Engineer: The target is the B12-binding N-terminal domain of monomethylamine corrinoid protein 1 from Methanosarcina acetivorans.

Target sequence: MANQEIFDKLTNAIATQNVAGCAQLAQEALDAGISPLDIITKGLSPGMKIIGDKFEAAEVFLPQIMMSAKAMEAAMKVLTPELEKTKVEGE

Starting minibinder: GLIEKTEEAIEELEDAPEYAELIAFARSYIARIEAAEANGGDDAADLIAALEKTLDFFLEILQVLVRRKRRRQQ

This is the structural model for those sequences.
Amino acid sequence: MANQEIFDKLTNAIATQNVAGCAQLAQEALDAGISPLDIITKGLSPGMKIIGDKFEAAEVFLPQIMMSAKAMEAAMKVLTPELEKTKVEGE
Amino acid sequence: GLIEKTEEAIEELEDAPEYAELIAFARSYIARIEAAEANGGDDAADLIAALEKTLDFFLEILQVLVRRKRRRQQ
């Protein structure tokens, strides 16, 4: 399933600190017609869960967390304008 | 709620310069959520949900750091 493949790639990009790849994948998902909220909940959030669990278990450390956060921020910069466009019927 | 819990965690950590960038990210998302609530209300529900998912991640990390700090203060 193409959507699940994109979600898996987003998850991996967060968990492996791939900042530019995460932004690119978020844009690719939007271009494929996937909603911004689904991109976050099905792709990005599972990656955040993975790295957060590793941080709690002391398997990764703060530098990795900060890079994953930067990857998430890069994706959010792509997704936020789209969330703002779809939010309002009565703007 | 999520913002209050995050602010509580930040207060415990804000005197440690090594966490400054993490705290700045968390505060940025708090500000974005508050702005979205003020400007959009129900019309901003998807944006707010997205921002809250991200803030929840930062809170999880901050809470790990708070627990580690408390252990070191023995």

Analyst: All structures and binding effects discussed here are computed, not measured.

Engineer: What does E21Y+R68L do to the starting binder?

Analyst: It brings a large predicted loss, so the start remains the running best. Binder Glu21 originally touches target Met66 and forms a salt bridge with Lys70, while binder Arg68 hydrogen-bonds to the backbone of target Phe55. The replacements cannot make those same polar links, but the candidate cannot be placed reliably, so the cause is uncertain.

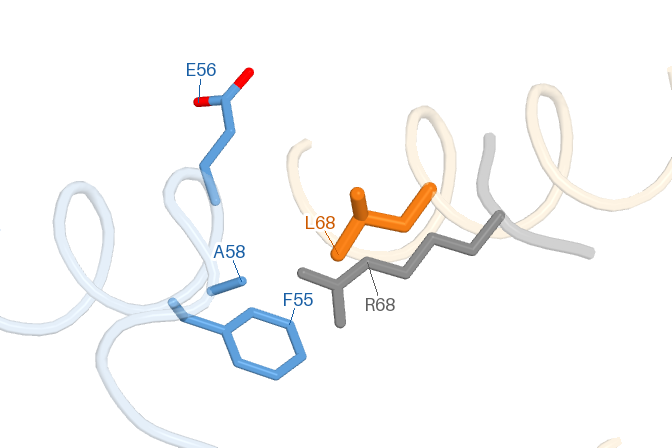
R68L near target Phe55, Glu56 and Ala58, with the old side chain gray, the new one orange and target residues blue. Here and below, any dashes link polar atoms that lie close in one sampled model; a bond that most other predictions lack is treated as absent in the text.

Engineer: What about T54I+I61V+V64N?

Analyst: Predicted binding is greatly reduced, and the changes are dropped. Binder Ile54 adds target Met76, binder Val61 still meets target Phe55 and Ile65, and binder Asn64 trades packing against target Glu56 for a hydrogen bond. Having less nonpolar surface around target Phe55 may be the cost.

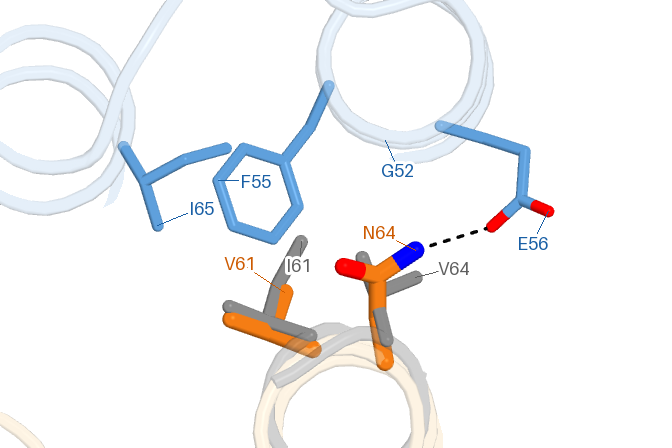
I61V+V64N beside target Phe55, Glu56 and Ile65.

Engineer: And F57W+I61F?

Analyst: That pair is computed to be strongly unfavorable and is set aside. Binder Trp57 gains target Ser68 and a hydrogen bond to the Met48 backbone, but leaves Ile51. Binder Phe61 picks up target Ile51 and Gly52 while losing Phe55. The larger side chains may fit this nonpolar patch poorly.

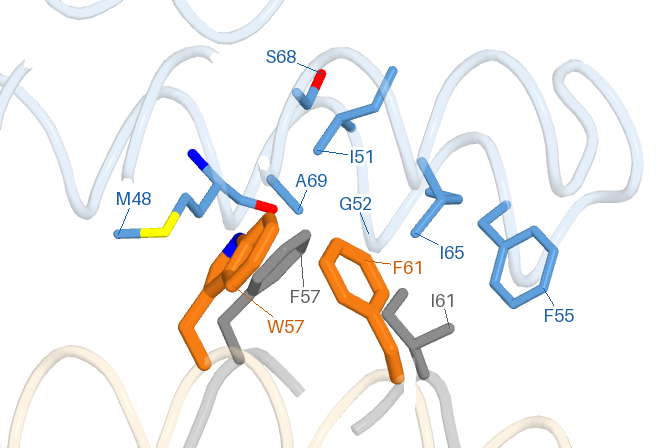
F57W+I61F among target Met48, Ile51, Phe55 and Ile65.

Engineer: How does A49Q+A50G+K53E fare?

Analyst: It gives a predicted gain and becomes the running best. Binder Gln49 rests against target Leu37, which alanine only grazed, while binder Gly50 makes little contact. Binder Glu53 retains target Ile40, adds Thr41 and hydrogen-bonds to Ser45. Fuller coverage of this partly polar edge may help, though no single change can take the credit.

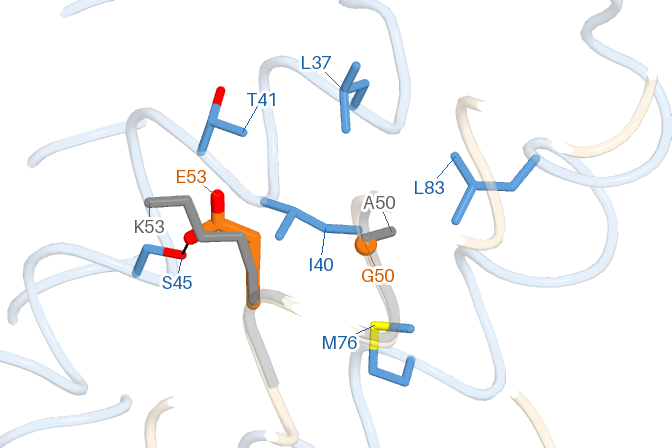
K53E+A50G with target Leu37, Ile40, Thr41 and Ser45.

Engineer: What happens with Y29E+D43Y+V64F?

Analyst: This is expected to be a much weaker binder, so it is not kept. Binder position 29 loses its hydrogen bond to target Glu73, and a glutamate there may be repelled. Binder Phe64 touches the same residues as valine, but the salt bridge from binder Arg67 to target Glu56 disappears. New contacts from binder Tyr43 to target Lys87 and Glu91 apparently cannot compensate.

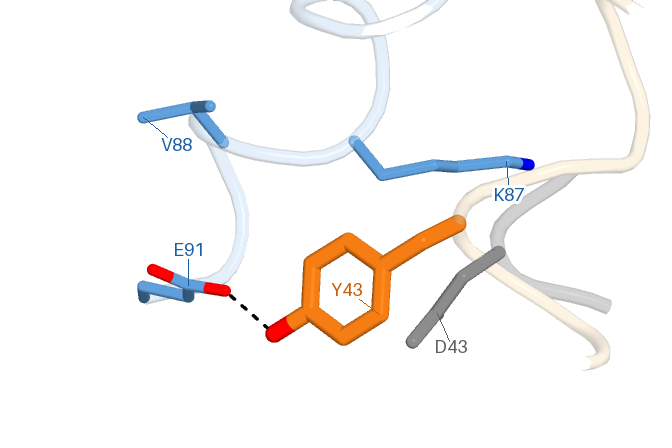
D43Y near target Lys87, Val88 and Glu91.

Engineer: What does F25W+Q49Y+E60L give?

Analyst: Predicted binding is essentially unchanged, and the running best stands. Binder Leu60 removes a negative charge near target Asp53 and Glu56, and binder Tyr49 adds target Thr41. However, binder Trp25 loses target Glu73, and the salt bridges of binder Glu21 and Arg32 go too. These effects may cancel.

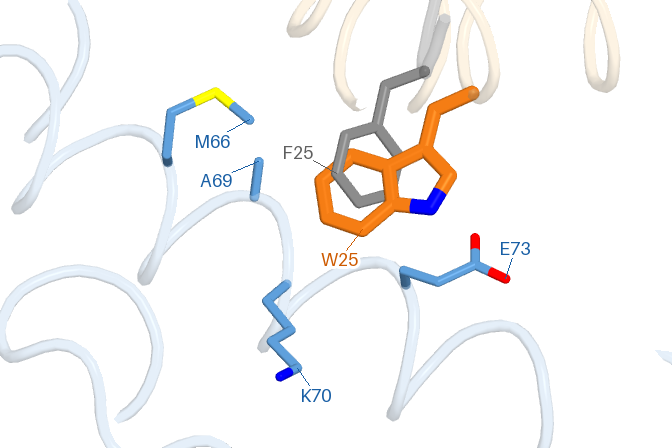
F25W beside target Met66, Ala69, Lys70 and Glu73.

Engineer: And F25A+E60H+V64I?

Analyst: The set is computed to be about neutral and is not adopted. Binder Ala25 gives up the ring's contacts with target Met66, Ala69, Lys70 and Glu73, and binder Tyr29 loses its hydrogen bond. Binder His60 replaces a like-charge pairing with a hydrogen bond to target Glu56, possibly offsetting that. Binder Ile64 keeps valine's partners.

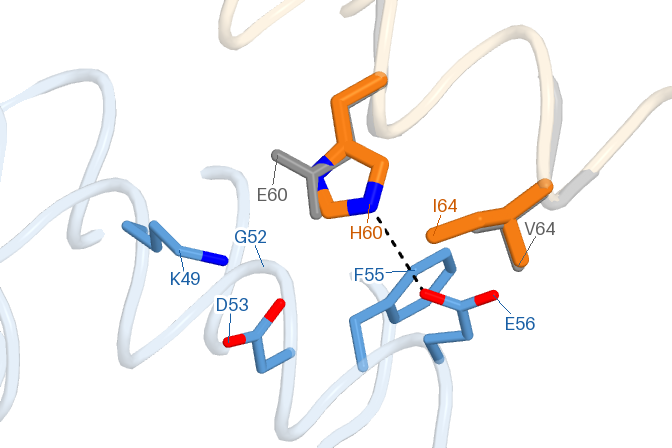
V64I+E60H near target Gly52, Asp53, Phe55 and Glu56.

Engineer: How about A44N+E60F?

Analyst: There is a slight predicted gain, making this the running best. Binder position 44 has no lasting contact before or after. Binder Phe60 lies against target Gly52 and Glu56, without glutamate's charge beside that acidic patch. Glycine leaves room for a ring to approach the helix, so E60F is the likelier contributor, though it is not tested alone.

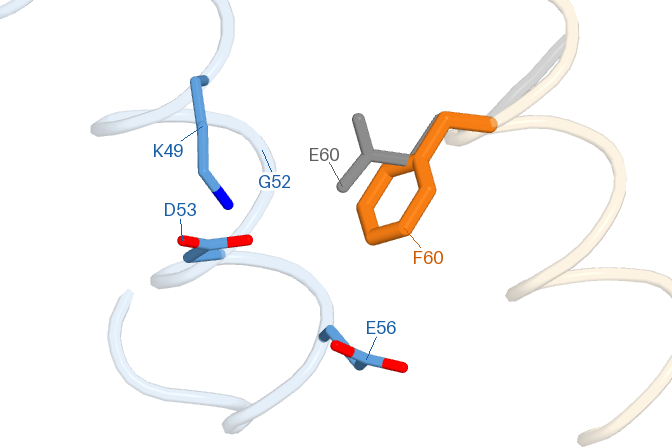
E60F with target Gly52, Asp53 and Glu56.

Engineer: What comes of N44A+F60R+V64I?

Analyst: Predicted binding stays about level, so nothing is carried forward. Binder Arg60 forms salt bridges with target Asp53 and Glu56, binder Ile64 keeps the same neighbors, and binder Ala44 only brushes target Lys87. Exposed salt bridges compete with water, which may be why they show no advantage over the ring.

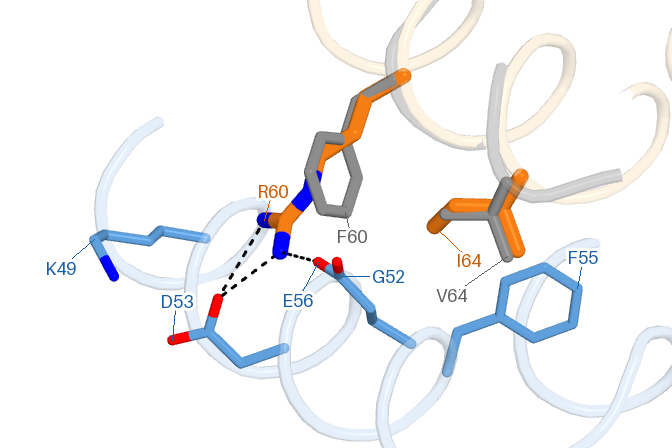
F60R+V64I beside target Asp53, Phe55 and Glu56.

Engineer: And F25L+N44A+G50A?

Analyst: That is computed to be slightly unfavorable and is dropped. Binder Leu25 retains only target Met66, and binder Ala44 makes no stable contact. Binder Ala50 hardly meets the target, but nearby binder Glu53 loses target Ile40 and Thr41. Since alanine at 25 appears in a neutral candidate, the missing ring may not be the whole explanation.

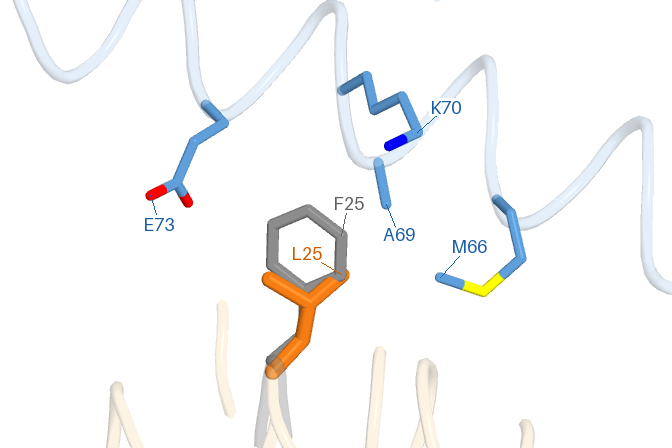
F25L near target Met66, Ala69, Lys70 and Glu73.

Engineer: What does A35R+T54P+F58L do?

Analyst: Predicted binding is slightly improved, and this becomes the running best. Binder Pro54 touches target Met76 as well as Met72. Binder Leu58 shifts from target Ala69 to Met72, which binder Phe57 now also reaches, while binder Arg35 makes no lasting contact. Proline usually strains a helix, but nonpolar packing around these methionines may outweigh that.

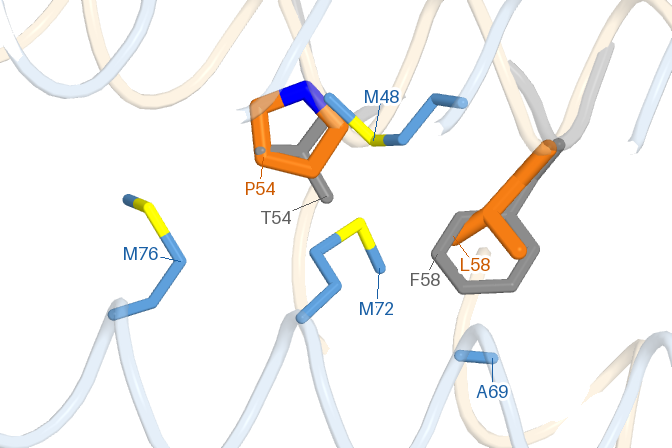
T54P+F58L among target Met48, Ala69, Met72 and Met76.

Engineer: How does L47V+E53K+F60E compare?

Analyst: It is about as likely to bind, by the model, so the running best holds. Binder Val47 keeps target Leu83 and Glu84. Binder Lys53 loses the hydrogen bond to target Ser45, and binder Glu60 again sits near target Asp53 and Glu56. The contacts do not explain why these apparent drawbacks cost so little.

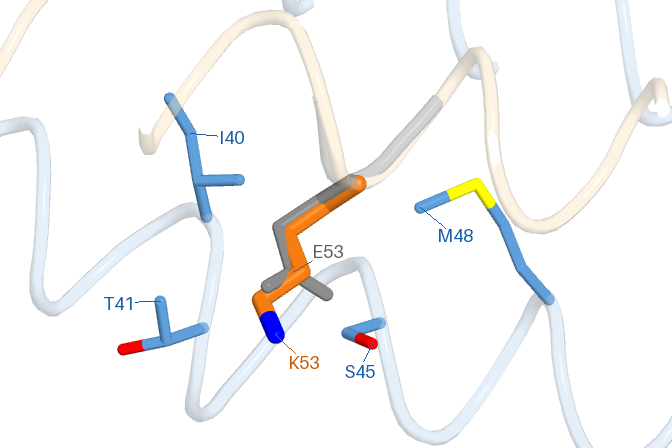
E53K beside target Ile40, Thr41 and Ser45.

Engineer: What about R32K+N44W+F60R?

Analyst: It is expected to be a weaker binder and is not kept. Binder Lys32 scarcely reaches target Glu73, losing arginine's salt bridge. Binder Trp44 gains target Glu84 and Lys87, and binder Arg60 pairs with target Asp53 and Glu56, as in a neutral candidate. Lysine's shorter reach may matter, but that bridge also disappears in a neutral candidate, so the tryptophan remains suspect too.

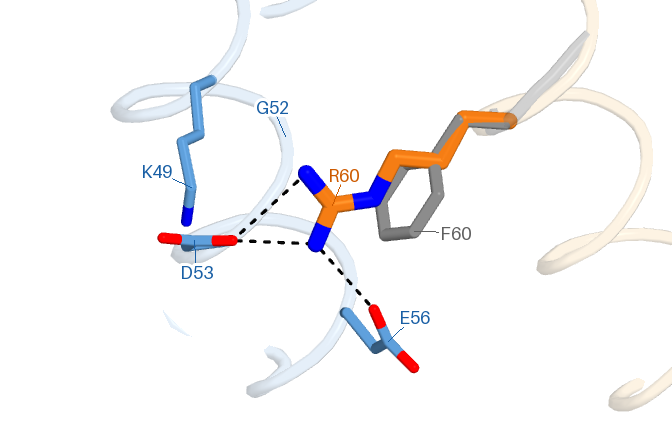
F60R with target Gly52, Asp53 and Glu56.

Engineer: And D46H+Q49L+I61L?

Analyst: There is no clear predicted gain or loss, and the running best stays. Binder His46 gains target Thr86 and Val88, and binder Leu49 keeps target Leu37. Binder Leu61 preserves contact with target Phe55 and Ile65. Unlike valine or phenylalanine, leucine matches isoleucine's size, which may be what this spot requires.

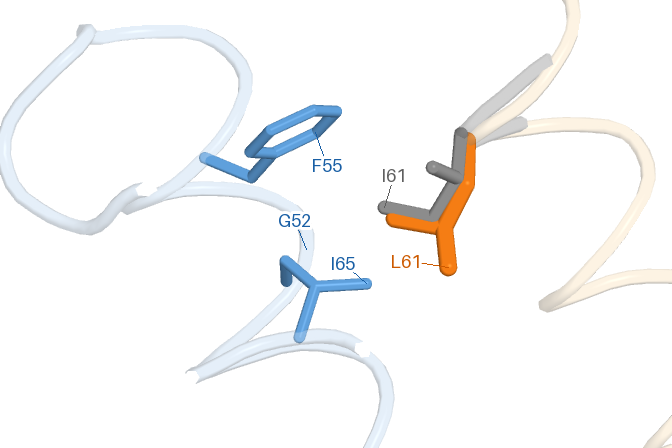
I61L near target Gly52, Phe55 and Ile65.

Engineer: What happens with Y29S+Q49F+P54I?

Analyst: The candidate is less likely to bind, by the model, and is set aside. Binder Ser29 loses tyrosine's packing against target Met72 and its hydrogen bond to Glu73, probably because serine is too short. Binder Phe49 adds target Thr41, and binder Ile54 keeps both of proline's methionine contacts, so position 29 is the likeliest cause.

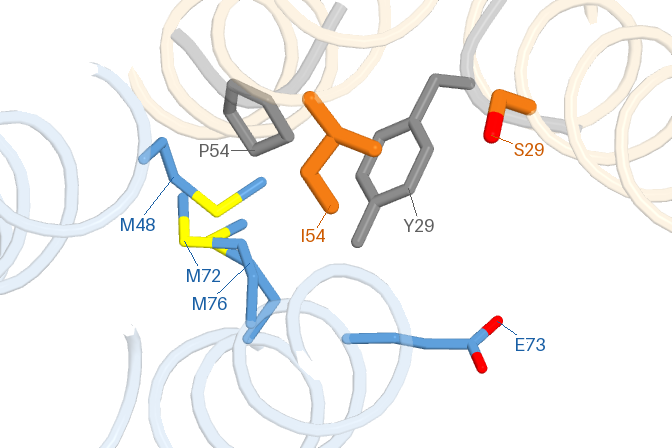
P54I+Y29S beside target Met72, Glu73 and Met76.

Engineer: How does N44A+P54I fare?

Analyst: Predicted binding is practically unchanged, so neither change is adopted. Binder Ala44 loses a glancing contact with target Lys87, while binder Ile54 adds target Met48 to Met72 and Met76. Isoleucine thus seems acceptable here, suggesting that the earlier losses involving it stem from the accompanying changes.

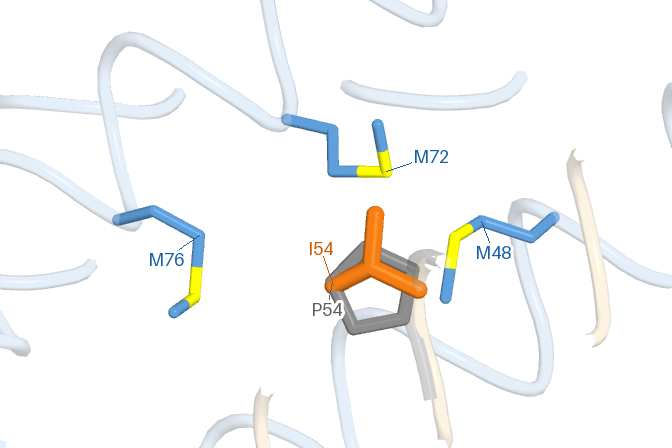
P54I among target Met48, Met72 and Met76.

Engineer: And D43H+E53F+V64I?

Analyst: This is computed to be roughly neutral, leaving the running best in place. Binder His43 only grazes target Lys87, as aspartate does, and binder Ile64 keeps target Phe55 and Glu56. Binder Phe53 retains target Ile40 and Thr41 without the Ser45 hydrogen bond, again suggesting that the bond is dispensable.

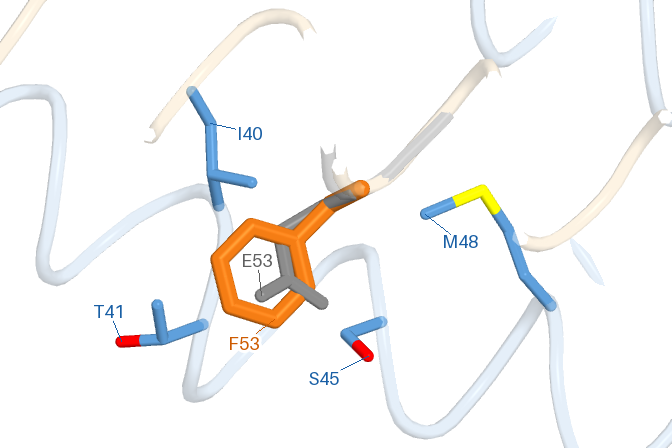
E53F near target Ile40, Thr41 and Ser45.

Engineer: Which candidate is best overall?

Analyst: The one carrying A35R+A44N+A49Q+A50G+K53E+T54P+F58L+E60F. It is expected to be a far stronger binder than the start, and its interface is predicted with confidence.

Its sequence: GLIEKTEEAIEELEDAPEYAELIAFARSYIARIERAEANGGDDNADLIQGLEEPLDFLLFILQVLVRRKRRRQQ

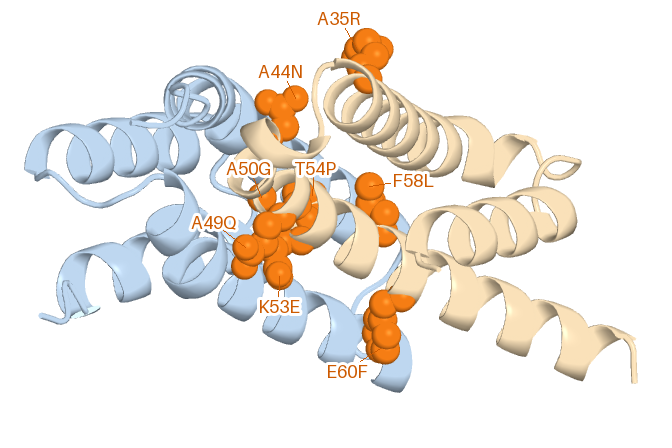
The whole complex, with the target pale blue, the binder pale orange and side chains that differ from the start as orange spheres.

Engineer: What does this target want from a binder?

Analyst: The predictions favor a closely fitted nonpolar center, although changes come in groups and individual roles are inferred. Binder Phe57 covers target Met48, Ile51 and Met72, with binder Leu58 and proline or isoleucine at 54 alongside. Around target Phe55, the binder does best with isoleucine or leucine at 61 and valine or isoleucine at 64, next to its Leu65.

At the rim, the predictions favor keeping binder Tyr29 and Arg32 facing target Glu73, binder Glu21 facing target Lys70, and binder Arg67 and Arg68 facing target Glu56 and the Phe55 backbone. Binder Gln49, Gly50 and Glu53 are favorable as a group, though 49 and 53 accept varied side chains. Phenylalanine at binder 25 and 60 is at most a mild preference.

The changes to avoid are those seen in predicted losses: short or acidic replacements for binder Tyr29, larger rings at 57 and 61 together, valine at 61 with asparagine at 64, phenylalanine at 64, and removing the charges at 21 and 68 together. Extra contacts around the target's Lys87 loop bring no evident predicted benefit.